# Side-chain replacements in a minibinder against EthD

The target was the ethyl tert-butyl ether degradation protein EthD from Hyphomicrobiales.

Target sequence: MIVRTAFFEGVVRPGNEAAFESLLEDTLIPLWRQFPGAEDVSVLRPTVMDDGAPTYALVLATRYPDLATMDRALSSDIREATREPSNILKSLFDGRVFHVTFNGDDLLAKAG

Starting binder sequence: SNSESVAKEFVKEEKALRARHEKYLKENGGSPDDYAKALLDFLKELKALAKEFLAKRAEAEEREAR

Folding the sequences together gives this model.
Amino acid sequence: MIVRTAFFEGVVRPGNEAAFESLLEDTLIPLWRQFPGAEDVSVLRPTVMDDGAPTYALVLATRYPDLATMDRALSSDIREATREPSNILKSLFDGRVFHVTFNGDDLLAKAG
Amino acid sequence: SNSESVAKEFVKEEKALRARHEKYLKENGGSPDDYAKALLDFLKELKALAKEFLAKRAEAEEREAR
Repeated sequence: MIVRTAFFEGVVRPGNEAAFESLLEDTLIPLWRQFPGAEDVSVLRPTVMDDGAPTYALVLATRYPDLATMDRALSSDIREATREPSNILKSLFDGRVFHVTFNGDDLLAKAG
Repeated sequence: SNSESVAKEFVKEEKALRARHEKYLKENGGSPDDYAKALLDFLKELKALAKEFLAKRAEAEEREAR
């Protein structure tokens, strides 16, 4: 399976916390739920971190059955709809956003 | 298709809204309170646009499936 992961490495600027959360809950998450062909969409927030680990405001992980399905989602009108709200979200925190696409294996789902 | 037309209209409106907000901030970089209020008003407008887009998109997809 394929997981495309967006890492929002950094910290929400002091005073922007409510706006950051509002944009996520009211605009981005409703759009992210609609990615075509996605089997799962997870919004991840750090809670326990090893010393020396980067700080993340957010991690978004979207699971697809294959690269072709992911490519169709990244070319979709939903993806285009997220572009401007994502740019606004980036403006509310100090850091950077980078993506890694993983080829993964769900070890528990293959029990048998 | 009707769902593609809905999406194109939304993207156009979203870009226009963002451009208006960025222009306002560039021209009106006042007190922290003024900045915070403008941001909240902008996010309220964006929420309404996104909600309208998703509703119209779902309706258009339902019509196409008939």

The site lay mainly along two helical stretches of the target. One presented Ala19, Leu23, Thr27, Pro30 and Leu31 around the acidic Asp26. The other mixed the nonpolar Ile78, Ala81, Pro85 and Ile88 with the acidic Asp77, Glu80 and Glu84. The 66-residue binder laid helix 1 along this second stretch, while helix 2 touched both.

All structures and outcomes here were computed rather than measured, with each change in binding reflecting how a structure prediction model scored that variant's interface. Each design was made from, and compared with, the best one so far, called the parent.

## Design 1: p.Glu14Arg

Binder Glu14, which lay in helix 1 against target Glu84 and Pro85, was replaced with arginine. The design was inferior by the score. Arg14 formed a salt bridge with Glu84 but lost Pro85, and contacts elsewhere shifted. Pairing opposite charges was not enough, perhaps because a long side chain fitted poorly here.

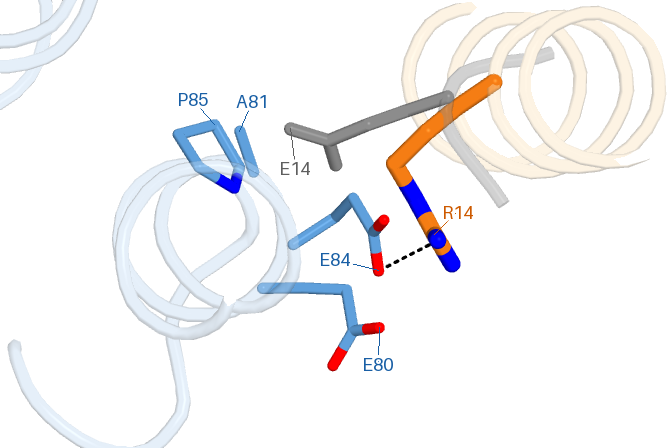
The p.Glu14Arg replacement beside target Glu80, Ala81, Glu84 and Pro85, with the old side chain gray, the new one orange and target residues blue. Throughout, dashed lines are the polar contacts of just the one model drawn; some don't hold up in repeat predictions, and the text doesn't count them.

## Design 2: p.Lys47Tyr

In helix 2, tyrosine replaced Lys47, the salt-bridge partner of target Asp26. By the score, the result was far inferior to the parent. The binder could not be placed reliably, so its new contacts were unknown. A rigid, neutral ring may have been a poor substitute for a flexible cation beside an acid.

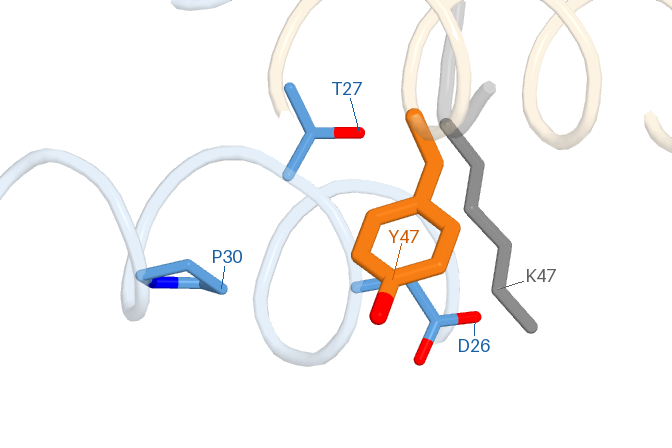
The p.Lys47Tyr replacement with target Asp26, Thr27 and Pro30.

## Design 3: p.Leu43Trp

Binder Leu43, which rested on target Ala19 and Leu23, became tryptophan. This design proved far inferior by the score, and its position on the target was uncertain. Both residues are hydrophobic, so the likely difficulty was accommodating the much larger indole ring.

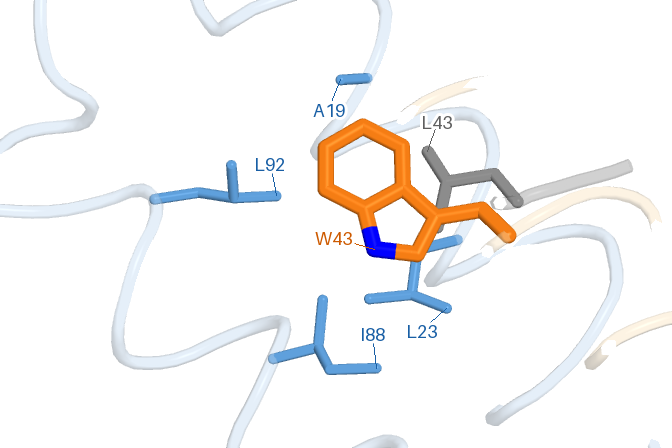
The p.Leu43Trp replacement among target Ala19, Leu23, Ile88 and Leu92.

## Design 4: p.Ser3Asn, p.Phe10Ile, p.Leu43Tyr and p.Leu46Val

Four binder residues changed together. Ser3 had grazed target Asp77, Phe10 had covered Ala81, Leu43 had met Ala19 and Leu23, and Leu46 had met Thr27 and Pro85. The combination was far inferior by the score and gave no dependable binding geometry. Reshaping three packing residues at once probably spoiled the fit, but no single replacement could be blamed.

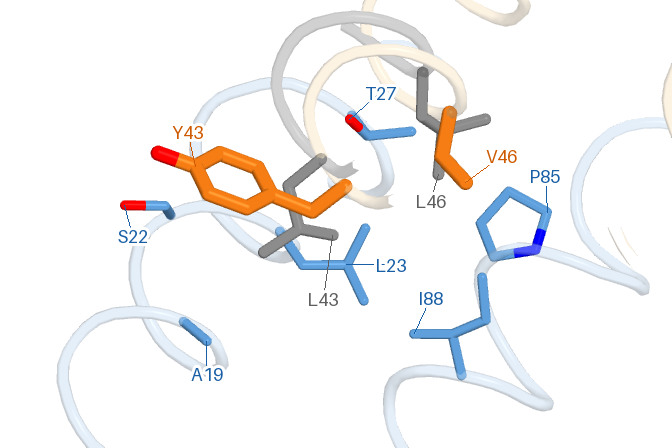
The p.Leu46Val and p.Leu43Tyr replacements with target Ala19, Leu23, Thr27, Pro85 and Ile88.

## Design 5: p.Leu54Phe

Farther along helix 2, Leu54 sat against target Pro30 and Leu31. Replacing it with phenylalanine made the design far inferior by the score. No trustworthy complex emerged, although a flat ring might plausibly fit this patch less well than a branched aliphatic chain.

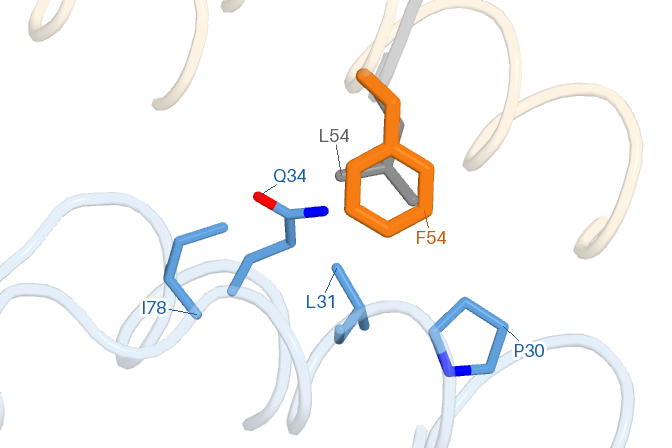
The p.Leu54Phe replacement near target Pro30, Leu31, Gln34 and Ile78.

## Design 6: p.Leu54His

Histidine replaced the same binder leucine over target Pro30 and Leu31. The score rated this design far inferior as well, and its placement was unresolved. The results with both a polar and a nonpolar ring suggested that leucine's shape mattered, beyond its hydrophobicity.

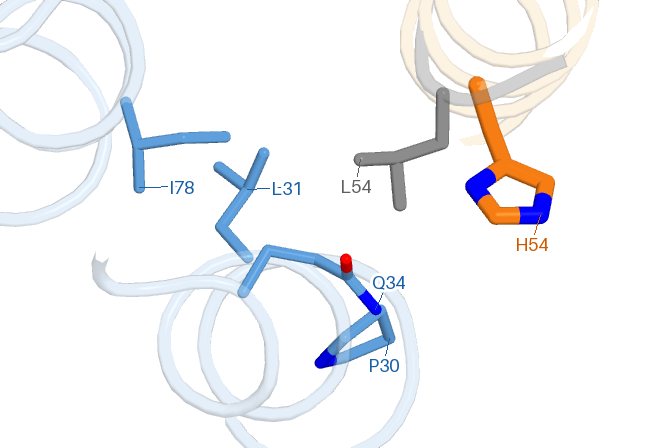
The p.Leu54His variant laid onto the parent's pose, with target Pro30, Leu31, Gln34 and Ile78.

## Design 7: p.Leu43Ile

Binder Leu43, the partner of target Ala19 and Leu23, was exchanged for its isomer isoleucine. The outcome was inferior by the score, with no reliable arrangement to inspect. Isoleucine keeps the volume but branches closer to the backbone, so this position appeared sensitive to shape as well as size.

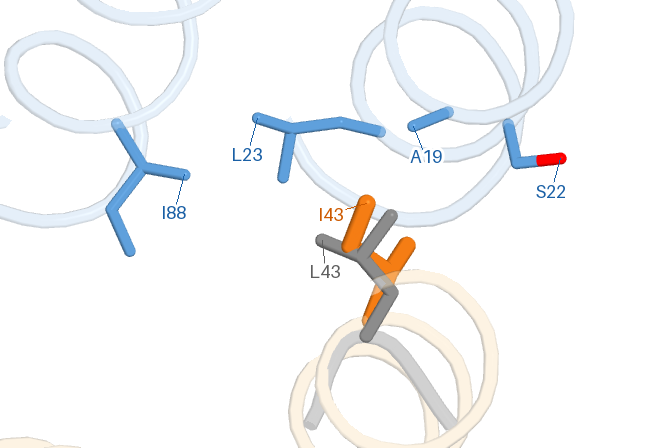
The p.Leu43Ile replacement with target Ala19, Ser22, Leu23 and Ile88.

## Design 8: p.Val11Pro

Proline took the place of binder Val11, which leaned on target Glu80. By the score this was inferior, and the starting design remained the parent. Pro11 still touched Glu80, and binder Phe53 gained contact with target Asp77. The cost probably lay within helix 1, since proline lacks the amide hydrogen needed for a helical hydrogen bond.

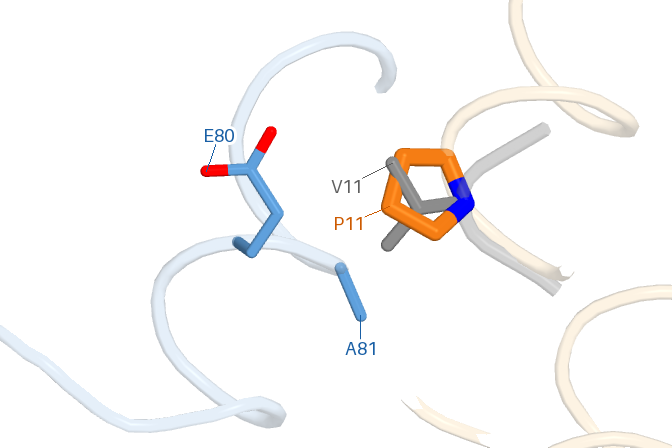
The p.Val11Pro replacement beside target Glu80 and Ala81.

## Design 9: p.Glu14Ala

Binder Glu14, facing target Glu84 and Pro85, was shortened to alanine. The design was far superior by the score and became the parent. Ala14 touched only Glu84, and the salt bridge from binder Lys47 to target Asp26 was absent from this model.

Removing an acid from beside another acid probably relieved repulsion. Because arginine had also removed that charge without benefit, alanine's small size and preference for helices likely contributed too.

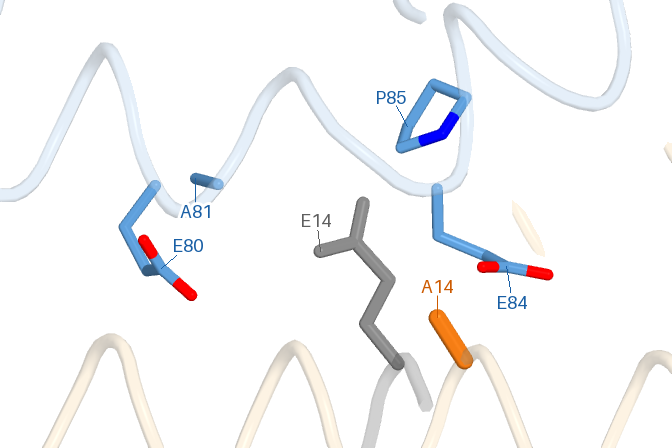
The p.Glu14Ala replacement with target Glu80, Ala81, Glu84 and Pro85.

## Design 10: p.Val11Thr

In the Ala14 parent, Val11 lay against target Glu80 and was changed to threonine. Superior by the score, this replacement was carried forward. Thr11 hydrogen-bonded to Glu80, including its backbone, while binder Ser3 and Ala7 gained contacts with target Asp77 and Glu80, respectively. Threonine resembles valine in shape, so it may have added polar interactions with little disturbance.

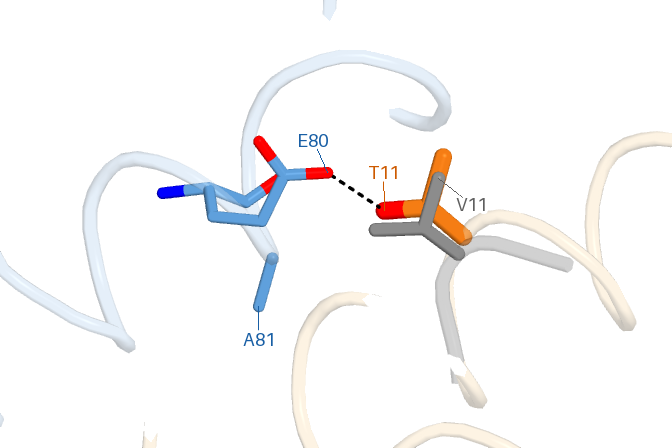
The p.Val11Thr replacement next to target Glu80 and Ala81.

## Design 11: p.Ser3Thr, p.Val6Leu, p.Glu9Gln and p.Glu61Leu

Of these four binder residues, only Ser3 consistently touched the target, at Asp77. Together the replacements were superior by the score, and all four joined Ala14 and Thr11 in the parent. Thr3 kept the Asp77 contact, the other three still had no lasting partner, and binder Phe53 lost target Ile78. These contacts did not explain the gain, although removing two negative charges might have helped near an acidic site.

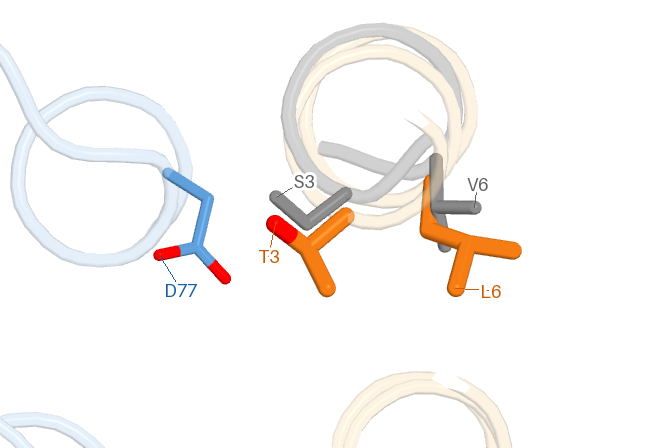
The p.Ser3Thr and p.Val6Leu replacements with target Asp77.

## Design 12: p.Lys47Arg

Binder Lys47, which in this parent again formed a salt bridge with target Asp26, became arginine. The score was essentially unchanged, so lysine stayed. Arg47 touched Asp26 without the bridge. Set beside the tyrosine result, this suggested that a long, flexible cation mattered more than one exact ion pair.

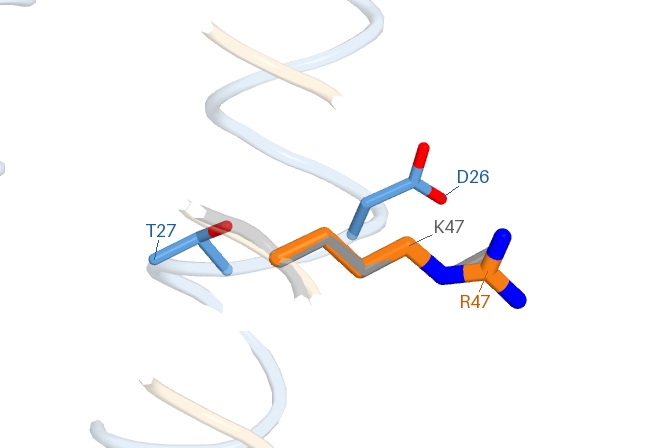
The p.Lys47Arg replacement beside target Asp26 and Thr27.

## Design 13: p.Leu40Met

Methionine replaced binder Leu40, which lay over target Ala18 and Ala19. The design scored about level with the parent and was not kept. Met40 reached both alanines, apparently serving as an equivalent nonpolar cover.

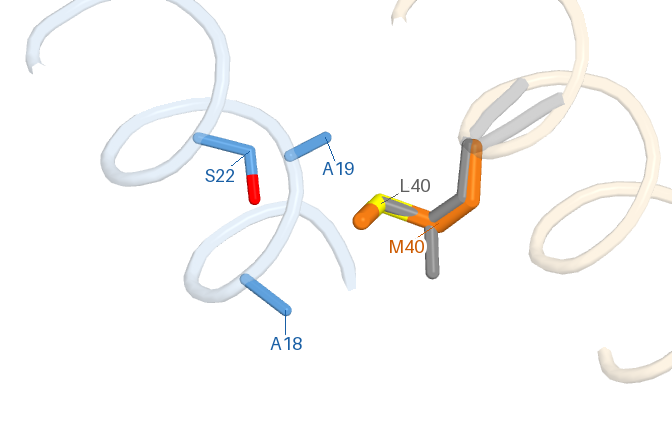
The p.Leu40Met replacement with target Ala18, Ala19 and Ser22.

## Design 14: p.Leu40Arg

The same binder leucine, against target Ala18 and Ala19, was changed to arginine. The score hardly distinguished the design from its parent, which was retained. Arg40 made no persistent contact with the target, implying that packing at this position contributed little.

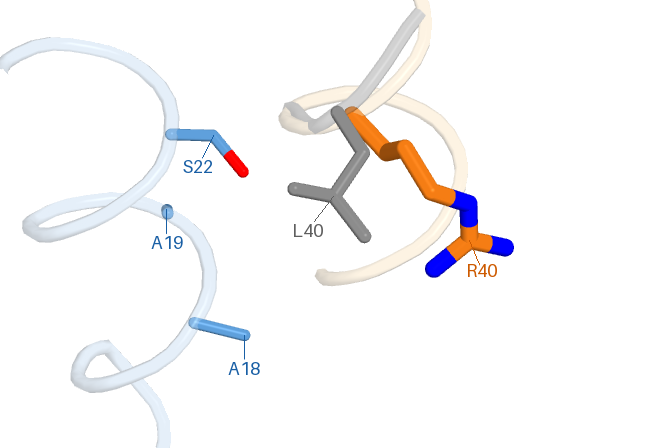
The p.Leu40Arg replacement near target Ala18, Ala19 and Ser22.

## Design 15: p.Thr3Ala, p.Arg18Tyr, p.Leu46Asn and p.Leu54Phe

In the parent, Thr3 touched target Asp77, and Arg18 formed a salt bridge with target Glu84 while resting on Ile88. Binder Leu46 met target Thr27, and Leu54 met Pro30 and Leu31. Replacing all four gave a design far inferior by the score.

The binder shifted on the target. Tyr18 lay against Glu84, Pro85 and Ile88, and Asn46 hydrogen-bonded to Thr27, but Ala3 lost Asp77 and Phe54 kept only Pro30. Binder Thr11 also lost its bond to the target Glu80 backbone. Phe54 was a plausible contributor, given design 5, but its share could not be separated.

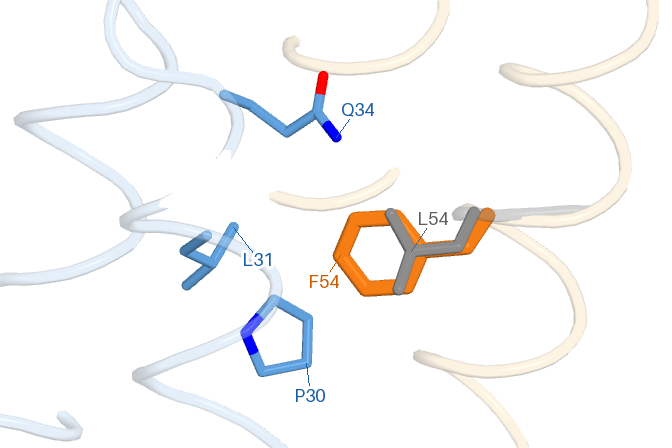
The p.Leu54Phe replacement with target Pro30, Leu31 and Gln34, the old binder laid onto the new pose.

## Design 16: p.Ala50Met

Binder Ala50, which only brushed target Thr27, was lengthened to methionine. By the score the two designs were comparable, and alanine was retained. Met50 reached target Thr27, Pro30 and Leu31. There was evidently room, but the cost of ordering a flexible chain may have offset the extra packing.

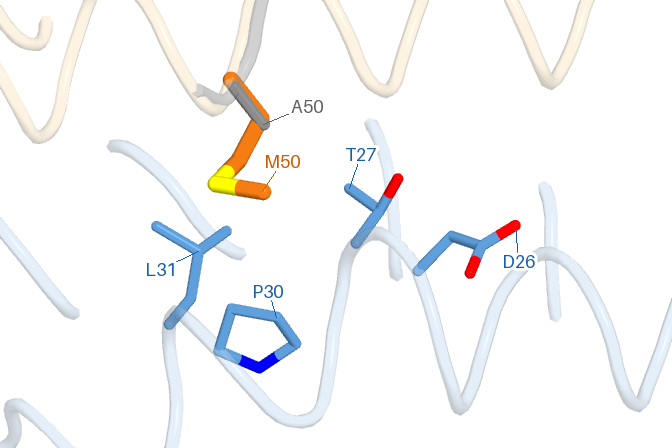
The p.Ala50Met replacement among target Asp26, Thr27, Pro30 and Leu31.

## Design 17: p.Thr11His

Histidine replaced binder Thr11, the hydrogen-bond partner of target Glu80. This left the score about where it was, and the parent stood. His11 gave up those bonds and lay against target Arg83. The new contact may have compensated, suggesting that a polar residue could serve here in more than one way.

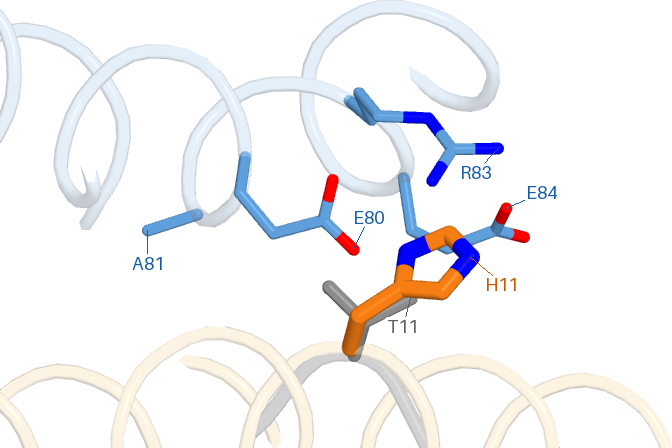
The p.Thr11His replacement with target Glu80, Ala81, Arg83 and Glu84.

## Design 18: p.Leu46Tyr

Binder Leu46, in contact with target Thr27, became tyrosine. The score judged the design inferior to its parent. Tyr46 kept Thr27 and added target Pro85 and Ile88, so the contacts alone did not account for the decline. Crowding or a partly buried hydroxyl were possible causes.

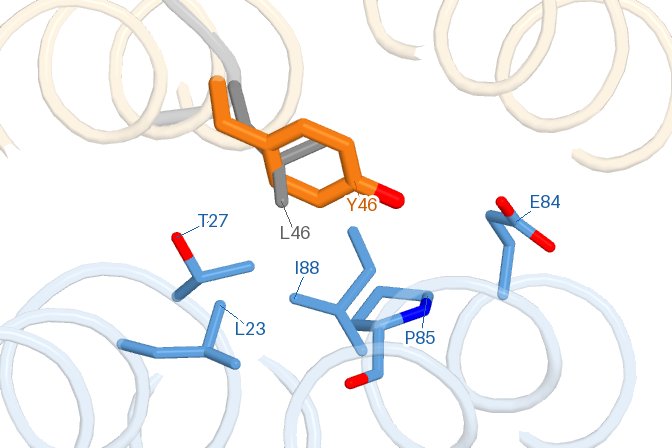
The p.Leu46Tyr replacement among target Leu23, Thr27, Glu84, Pro85 and Ile88.

## Design 19: p.Phe10Ile, p.Thr11Arg, p.Leu39Thr and p.Ala50Asn

Before these replacements, binder Phe10 covered target Ala81 and Pro85, Thr11 bonded to Glu80, Leu39 met Ala19 and Leu92, and Ala50 grazed Thr27. The combination came out inferior by the score.

Arg11 formed a salt bridge with Glu80 but approached the like-charged target Arg83, and Asn50 hydrogen-bonded to the Thr27 backbone. Meanwhile, Ile10 and Thr39 largely lost touch with the target. Lost nonpolar packing may have outweighed the new polar bonds, although no replacement was tested alone.

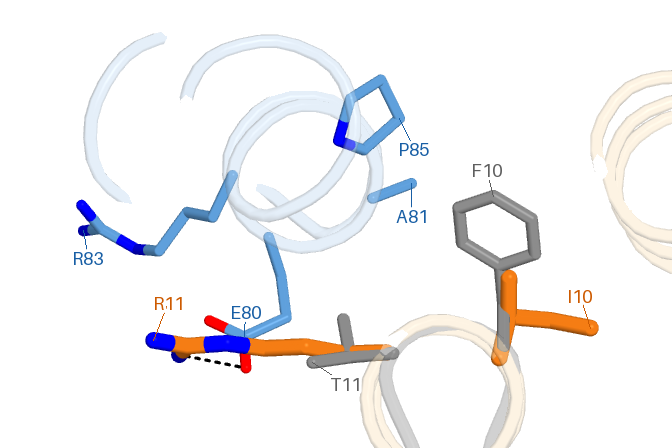
The p.Thr11Arg and p.Phe10Ile replacements with target Glu80, Ala81, Arg83 and Pro85.

## The resulting binder

Design 11 was the best overall, carrying p.Ser3Thr, p.Val6Leu, p.Glu9Gln, p.Val11Thr, p.Glu14Ala and p.Glu61Leu. It was far superior to the starting design by the score, and its interface was predicted with confidence.

Final binder sequence: SNTESLAKQFTKEAKALRARHEKYLKENGGSPDDYAKALLDFLKELKALAKEFLAKRAEALEREAR

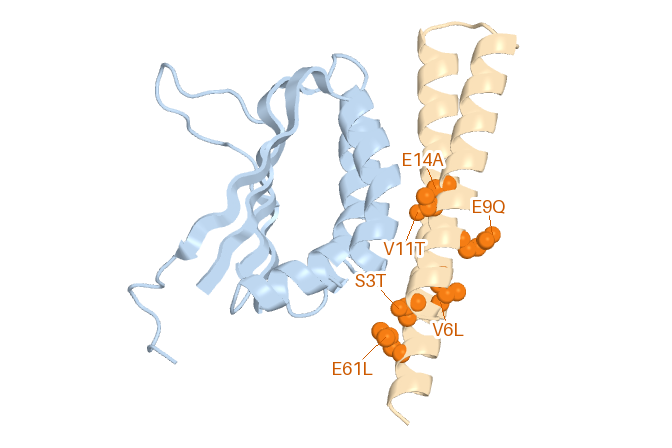
The whole final complex, with the target pale blue, the binder pale orange and side chains that differ from the start shown as orange spheres.

## What this target wants from a binder

On helix 2, the predictions favored leucine at three positions: 43 against target Ala19 and Leu23, 46 against Thr27, and 54 against Pro30 and Leu31. Binder Phe10, Leu39, Phe42 and Phe53 extended this nonpolar face, although none was varied alone. Position 47 suited lysine or arginine beside target Asp26. Binder Arg18 and Arg57 formed modelled salt bridges with target Glu84 and Asp77, respectively, but their individual value was untested.

On helix 1, the predictions favored a small, neutral residue at position 14, where alanine opposite target Glu84 gave the largest gain in predicted binding. Position 11 suited threonine or histidine near target Glu80 and Arg83. Elsewhere, binder positions 40 and 50 tolerated the single replacements tried without benefiting from them.

The predictions argued against aromatic rings at binder positions 43, 46, 47 and 54, isoleucine at 43, proline at 11, and long charged side chains at 14. Overall, they favored well-fitting leucines and less negative charge facing the target's acids over simply adding contacts.